# Reading an antibody interface on a plant thioredoxin domain

A tryptophan, with its broad aromatic ring, sits just ahead of the paired cysteines in our target, the thioredoxin domain of chloroplastic 5'-adenylylsulfate reductase 1 from Arabidopsis thaliana.

Target sequence: SAVADIFKSENLVTLSRQGIENLMKLENRKEPWIVVLYAPWCPFCQAMEASYDELADKLAGSGIKVAKFRADGDQKEFAKQELQLGSFPTILVFPKNSSRPIKYPSEKRDVESLTSFLNLVR

Starting antibody Fv: VH: QVQLVQSGAEVKKPGASVKVSCKASGYTFTLYILHWVRQAPGQGLEWMGWIRPYNGRTNYAQKVQGRVTMTADTSTSTAYMDLRSLRSDDTAVYYCARLEFALLRFVWGQGTTVTVSS VL: DIVMTQTPLSLSVTPGQPASISCKSSQSLVDDVGGTYLYWYLQKPGQPPQLLIYEVSKRASGVPDRFSGSGSGTDFTLKISRVEAEDVGIYYCMQISYKSTTFGQGTKVEIK

A model of the two together, with the target as the first chain:
Amino acid sequence: SAVADIFKSENLVTLSRQGIENLMKLENRKEPWIVVLYAPWCPFCQAMEASYDELADKLAGSGIKVAKFRADGDQKEFAKQELQLGSFPTILVFPKNSSRPIKYPSEKRDVESLTSFLNLVR
Amino acid sequence: QVQLVQSGAEVKKPGASVKVSCKASGYTFTLYILHWVRQAPGQGLEWMGWIRPYNGRTNYAQKVQGRVTMTADTSTSTAYMDLRSLRSDDTAVYYCARLEFALLRFVWGQGTTVTVSS
Amino acid sequence: DIVMTQTPLSLSVTPGQPASISCKSSQSLVDDVGGTYLYWYLQKPGQPPQLLIYEVSKRASGVPDRFSGSGSGTDFTLKISRVEAEDVGIYYCMQISYKSTTFGQGTKVEIK
């Protein structure tokens, strides 16, 4: 591969397609999840790498799961159809007790902005 | 307020090295990519490379590959660009620039004039 | 590295008249999902560069309607529908990719 993967925090959950499909089916899940749909070659995704890794580190053990889902290539059609992918990155929050994600509506991707949104929708 | 304050002007001889500093304030230094861009007198902007202060990874423009080293000191929120084996065509104003997340817009330092003459 | 080539390198424009600047890249700037990270900057005398257009055609906040960008693939254009005195300076196209950022040579726009 010509492009190295991004988002390297040990506190991130790397979701497979099956993993994110399971999130979409779980209606009684206790933990909210935030998931970035990304591509490693996208400069917007690369620009937010450190911020998203820090978010994962800060939220470790908080009861909020921070995850990534690589949504280019073979996953693109699935992500467009099922996960509201319009452009990279797309950030989804799965609130506790909900199988339906809420798309993060802002282009601000600093830790404070992401945390504020999580607090609003959890 | 975001600020990038660069070190002062330098006069160097061909074959020497120069190390330009860029002190960041008003934001979390480790979370943003920093770029170095230079502008020779009467010429356009020339990208030199970027550094990710978070992990120290860099990528350099082909023209300066092998002669440049970019580093970041997270304890002082300061980035450095070290350009070696200076030539007269390295005479330029050197800028550090922070890449913003949303539009990938740059926030620029004030520039550092480096003059290479015999 | 992707080479960005601007034409013309210099324009002399009567106030109120249109101006057009071409930018060509050495390879396609279109990504897998149709995104194109092509930018236009203006560097006014004595000032750092300022963003005019991002992603080919989107105007940055505060940029007047007289500035427009267009193009695709390798060929891009910045148009100023009606040049004003405040528009003088050097215009740069710029690309951002996962590997590098490169600028065109610049186009100096002056009045007269």

All structures and outcomes here come from computation, not experiment. Each mutant is built on and compared with the template, the best design so far. Binder residues are marked VH or VL and numbered sequentially along each chain; unmarked residues belong to the target.

## 1. VH L104F

Q: Does VH L104F disrupt association with the target?

A: Yes, predicted association is disrupted. This change enlarges a hydrophobic side chain in CDR-H3. Neither the start nor the mutant docks reliably, so contacts cannot explain the loss.

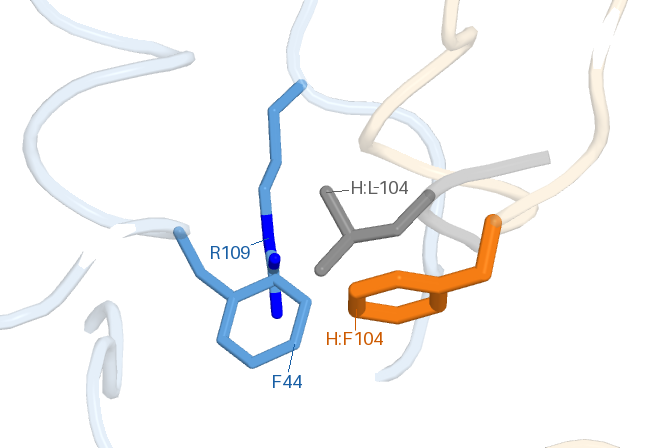
VH L104F near target F44 and R109, with the old binder overlaid on the new pose (old side chain gray, new orange, target blue). Throughout, dashed lines are the polar contacts of just the one model drawn; the text goes by what most predictions agree on, which may be fewer bonds.

## 2. VH F101Y, VH L103R and VL Y37I

Q: Which direction does binding move with VH F101Y, VH L103R and VL Y37I?

A: Downward, by prediction. CDR-H3 gains a hydroxyl and a charge while CDR-L1 loses a ring. The pose remains uncertain, and no single change can be blamed.

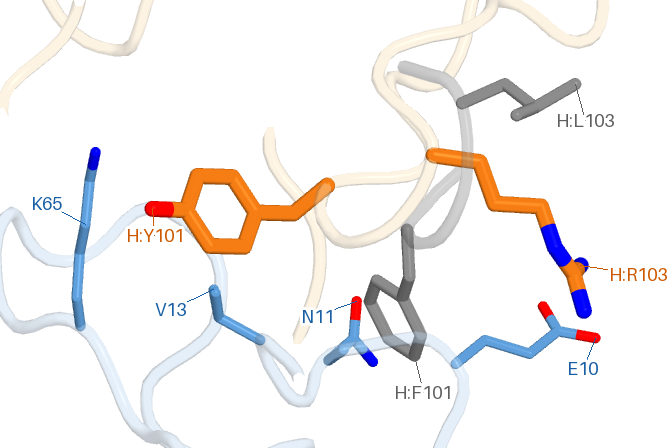
VH F101Y and VH L103R near target E10, N11, V13 and K65, with the old binder overlaid on the new pose.

## 3. VH R57N

Q: What is the call on VH R57N: keep, cut or indifferent?

A: Cut; predicted binding worsens. CDR-H2 trades a long, positive side chain for a short, neutral one. There is no dependable pose to show why that hurts.

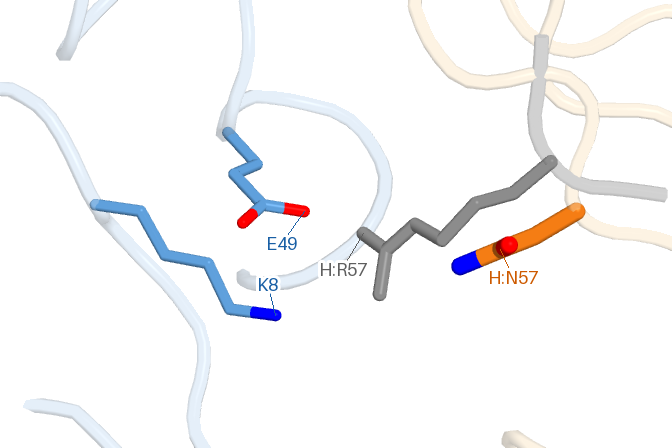
VH R57N with target K8 and E49.

## 4. VH F101Q

Q: Does VH F101Q enhance binding?

A: Yes, it greatly enhances predicted binding and becomes the template. A credible pose appears, with this CDR-H3 glutamine resting against helical A47 and hydrogen-bonding to S51. The spot seems to suit a polar side chain better than a bulky, nonpolar ring.

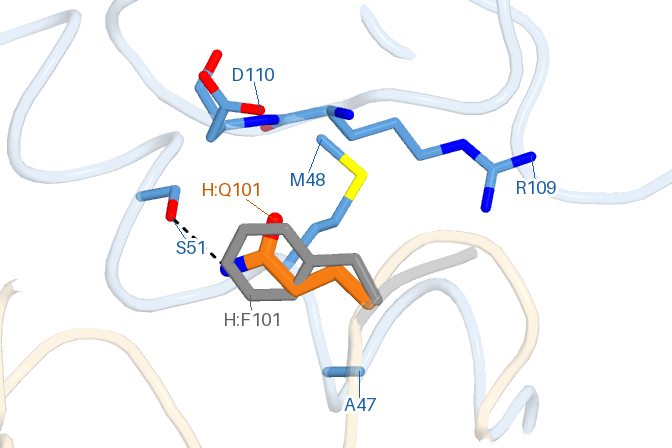
VH F101Q with target A47, M48, S51, R109 and D110.

## 5. VL Y98H

Q: Is VL Y98H predicted to improve on the template?

A: No, it is probably a step backward. Either ring in CDR-L3 lies against V3, W41 and Q46, and the mutant even adds contacts elsewhere. The smaller histidine may cover this patch less well, but the contacts do not settle it.

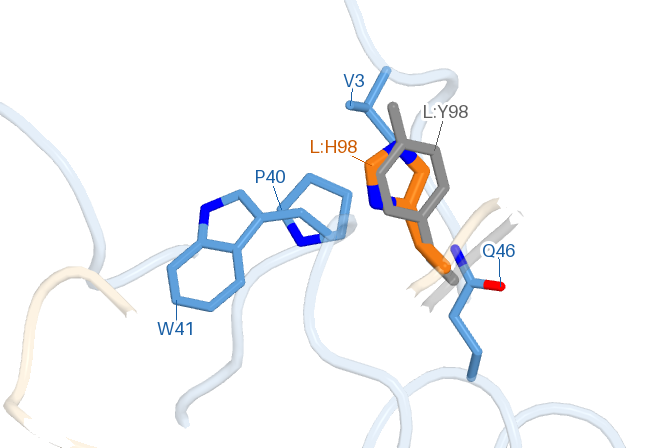
VL Y98H with target V3, P40, W41 and Q46.

## 6. VH Q101F, VH F106M and VL V33L

Q: Do VH Q101F, VH F106M and VL V33L disrupt association?

A: Yes, modelled association is severely disrupted, and the pose becomes uncertain. In the template, VH Q101 bonds to S51, VL V33 touches K76 and F88, and VH F106 makes no consistent contact. Undoing mutant 4 is the likeliest cause, though the other changes may contribute.

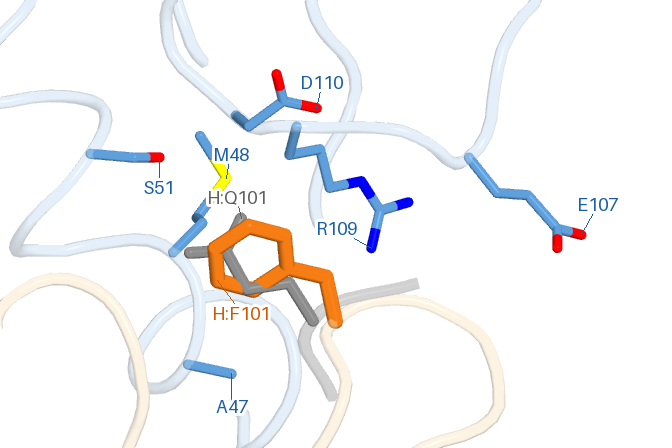
VH Q101F with target A47, M48, S51, E107, R109 and D110.

## 7. VL S97F

Q: Which way does binding move with VL S97F?

A: Sharply downward, by prediction. The CDR-L3 serine only grazes P43, yet phenylalanine leaves no reliable pose. There may be too little room here for a ring.

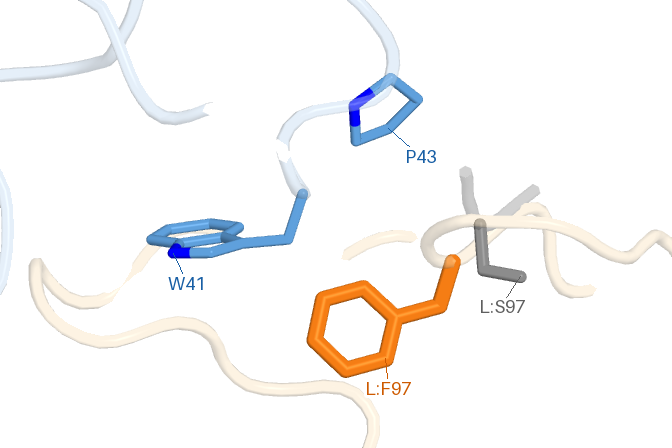
VL S97F with target W41 and P43.

## 8. VH L31F

Q: Keep, cut or indifferent on VH L31F?

A: Indifferent; predicted binding is about flat, so leucine stays. Both side chains in CDR-H1 meet helical A50 and E54. Phenylalanine also reaches V111, but shifts elsewhere, including VL Y98 leaving Q46, may offset that.

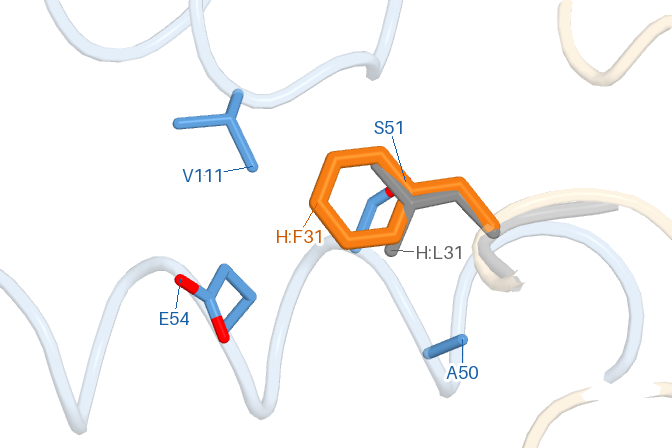
VH L31F with target A50, S51, E54 and V111.

## 9. VH A102F

Q: Does VH A102F enhance binding?

A: No, it reduces predicted binding. This CDR-H3 position touches E107 before and after. The ring finds no new partner, and its hydrophobic bulk plausibly suits a charged loop poorly.

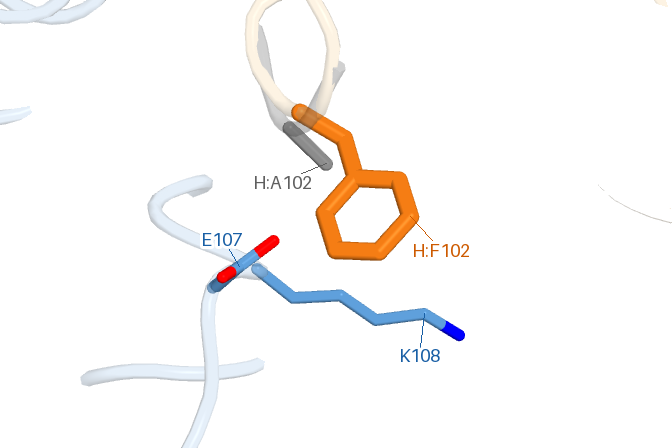
VH A102F with target E107 and K108.

## 10. VL Y37I

Q: Would you expect VL Y37I to improve on the template?

A: No, it is a large predicted step backward. The CDR-L1 tyrosine lies against P43 and F44 at the start of a helix, and with isoleucine the docking becomes uncertain. A flat ring probably fits proline and phenylalanine in a way a shorter, branched chain cannot.

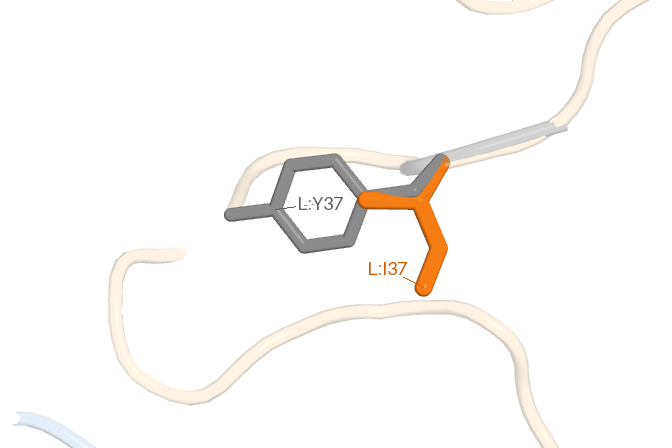
VL Y37I, with the old binder overlaid on the new pose and no target residue near enough to draw.

## 11. VL D32M

Q: Does VL D32M disrupt association?

A: Yes, predicted association is badly disrupted, leaving no trustworthy pose. The CDR-L1 aspartate touches W41 and bonds through its backbone to K76. It also sits near the like-charged D72, but its fit beside positive K76 may outweigh that repulsion.

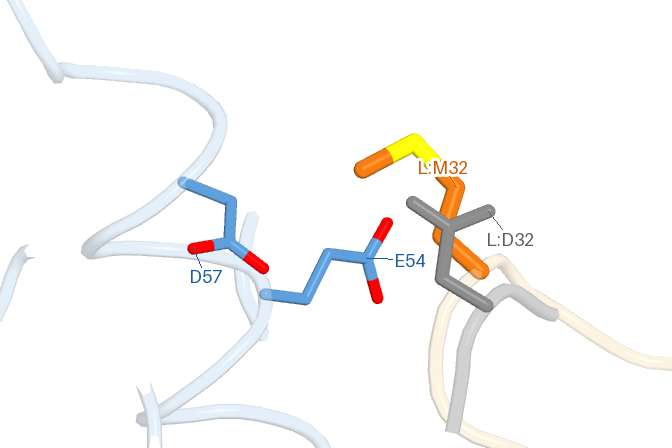
VL D32M near target E54 and D57, with the old binder overlaid on the new pose.

## 12. VH T30R

Q: Which direction does binding move with VH T30R?

A: Strongly upward, by prediction, and this mutant becomes the template. The CDR-H1 threonine only brushes A50, whereas arginine forms a salt bridge with E54. Its length and charge appear well matched to this acidic stretch of helix.

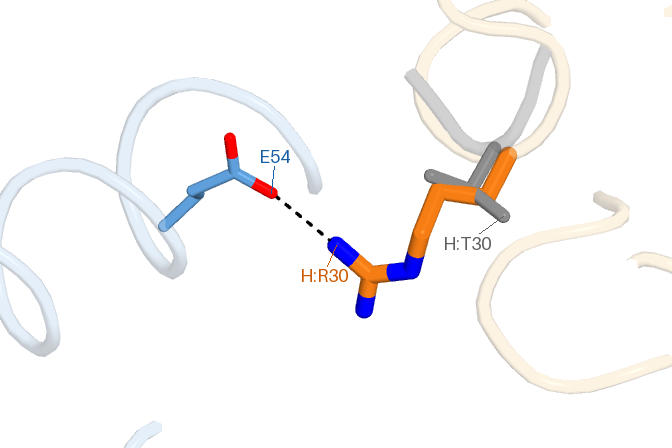
VH T30R with target E54.

## 13. VL D31F

Q: What is the call on VL D31F: keep, cut or indifferent?

A: Indifferent; computed binding is about flat, so aspartate stays. Both residues in CDR-L1 contact W41, while neighboring VL D32 exchanges its hydrogen bond to K76 for one to the G73 backbone. A ring alone seems to add little here.

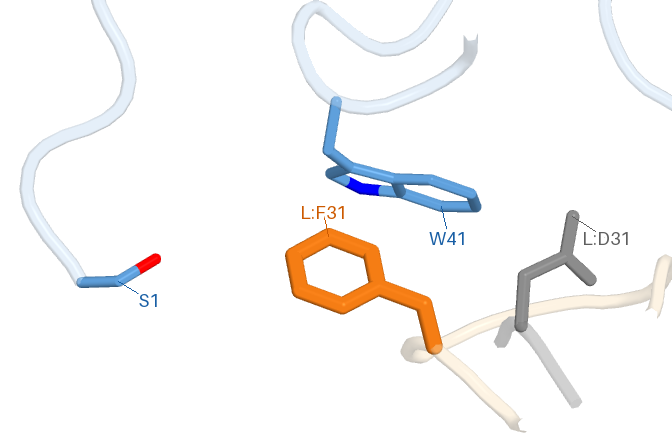
VL D31F with target S1 and W41.

## 14. VH R52N, VH A102P and VH L104A

Q: Do VH R52N, VH A102P and VH L104A enhance binding?

A: No, they greatly reduce predicted binding. Replacing VH R52 in CDR-H2 removes its hydrogen bond to Q46 and salt bridge with E49, and shortening VH L104 gives up its packing against P43 and F44. VH P102 adds contact with F44 and R109, and VH R57 picks up E49, apparently without compensating. The cost of each change is unresolved.

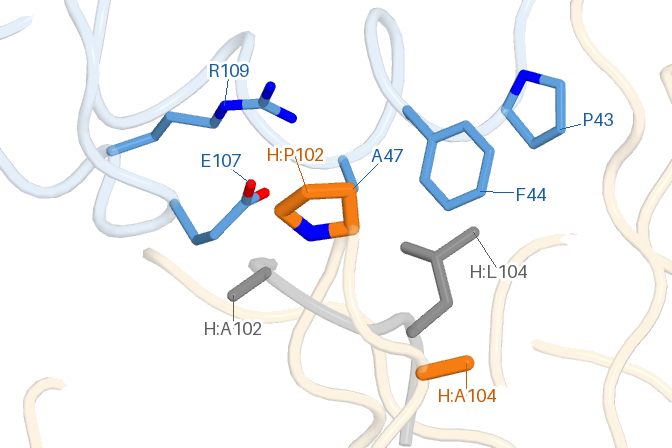
VH A102P and VH L104A with target P43, F44, A47, E107 and R109.

## 15. VL V33Q

Q: Is VL V33Q predicted to be an improvement?

A: No, it is roughly equal, and valine stays. The CDR-L1 glutamine keeps contact with S87 and F88, trades K76 for W41, and hydrogen-bonds to the F88 backbone. That bond may only repay the cost of stripping water from the amide.

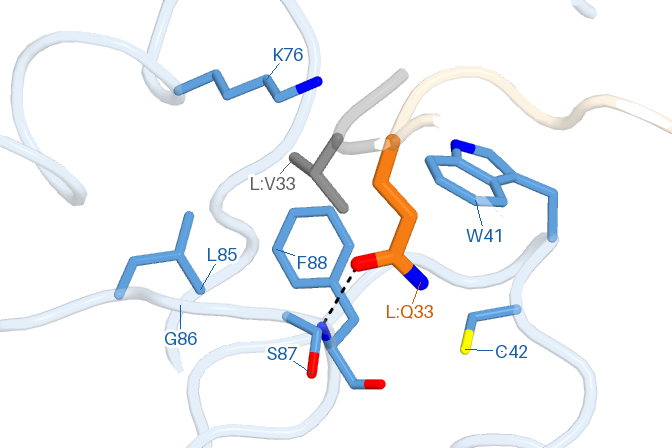
VL V33Q with target W41, K76, S87, F88 and their neighbors.

## 16. VH Q101H, VL D31Y and VL Y98W

Q: Do VH Q101H, VL D31Y and VL Y98W disrupt association?

A: No, predicted association is promoted, and all three enter the template. VH H101 gives up glutamine's bonds to S51 and the D110 backbone. It instead nestles against A47 and M48, bonds to the A47 backbone, and uses its own backbone to bond with R109.

VL Y31 still meets W41, and VL W98 still meets V3, W41 and Q46, perhaps covering them more fully. Nearby, VL D32 gains a salt bridge with K76 and VL Y37 reaches W41. No mutant isolates these changes, so the credit belongs to the set.

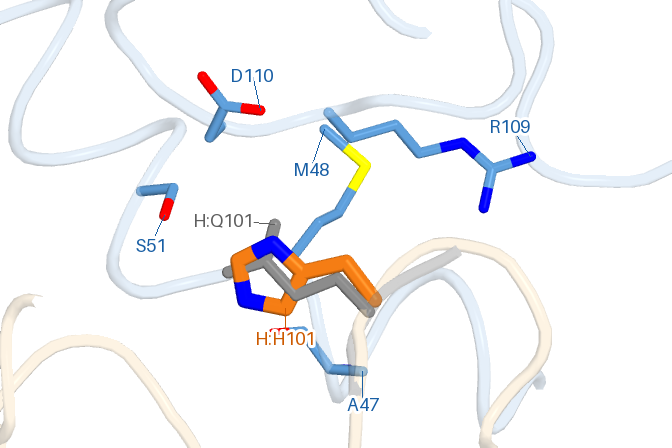
VH Q101H with target A47, M48, S51, R109 and D110.

## 17. VH L103T

Q: Which way does binding move with VH L103T?

A: Downward, by prediction. Either CDR-H3 residue merely skims F44 and E107, so direct contacts explain little. VH H101 loses M48 and VL Y37 loses W41, suggesting that leucine helps position the surrounding loops.

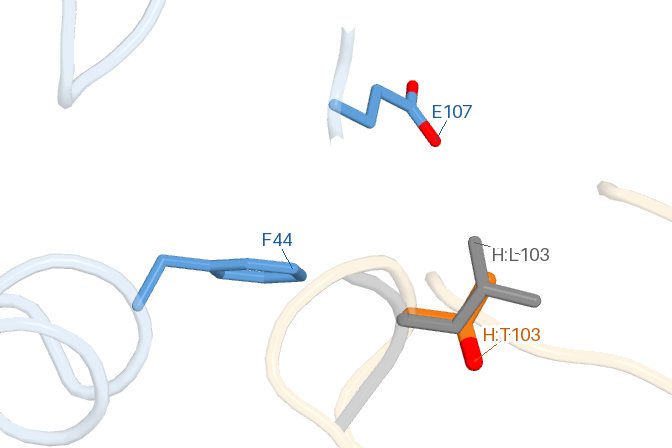
VH L103T with target F44 and E107.

## The resulting design

The best design is mutant 16, predicted to bind far better than the start. It carries VH T30R, VH F101H, VL D31Y and VL Y98W.

Final sequence: VH: QVQLVQSGAEVKKPGASVKVSCKASGYTFRLYILHWVRQAPGQGLEWMGWIRPYNGRTNYAQKVQGRVTMTADTSTSTAYMDLRSLRSDDTAVYYCARLEHALLRFVWGQGTTVTVSS VL: DIVMTQTPLSLSVTPGQPASISCKSSQSLVYDVGGTYLYWYLQKPGQPPQLLIYEVSKRASGVPDRFSGSGSGTDFTLKISRVEAEDVGIYYCMQISWKSTTFGQGTKVEIK

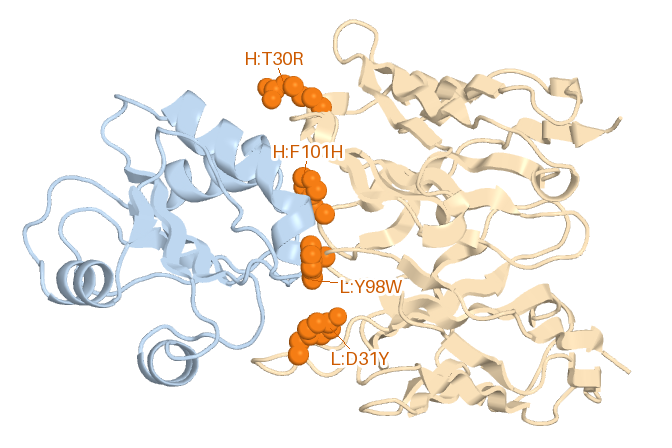
The final complex, with the target pale blue, the binder pale orange and side chains that differ from the start as orange spheres.

## What this target wants

Around W41, P43 and F44, the predictions favor aromatic and hydrophobic cover from VL Y37, VH L104 and a large ring at VL 98. Beside it, they favor aspartate at VL 32, near K76.

Along the helix from Q46 to E54, they favor polar partners: arginine at VH 30 for E54, and glutamine or histidine at VH 101 beside A47. VH R52 pairs with E49 in the model, though it is never changed alone.

VH 31, VL 31 and VL 33 tolerate the single changes tried. The predictions argue against phenylalanine at VH 101, VH 102, VH 104 or VL 97, against shortening VH L103 or VH R57, and against giving up the ring of VL Y37 or the carboxylate of VL D32.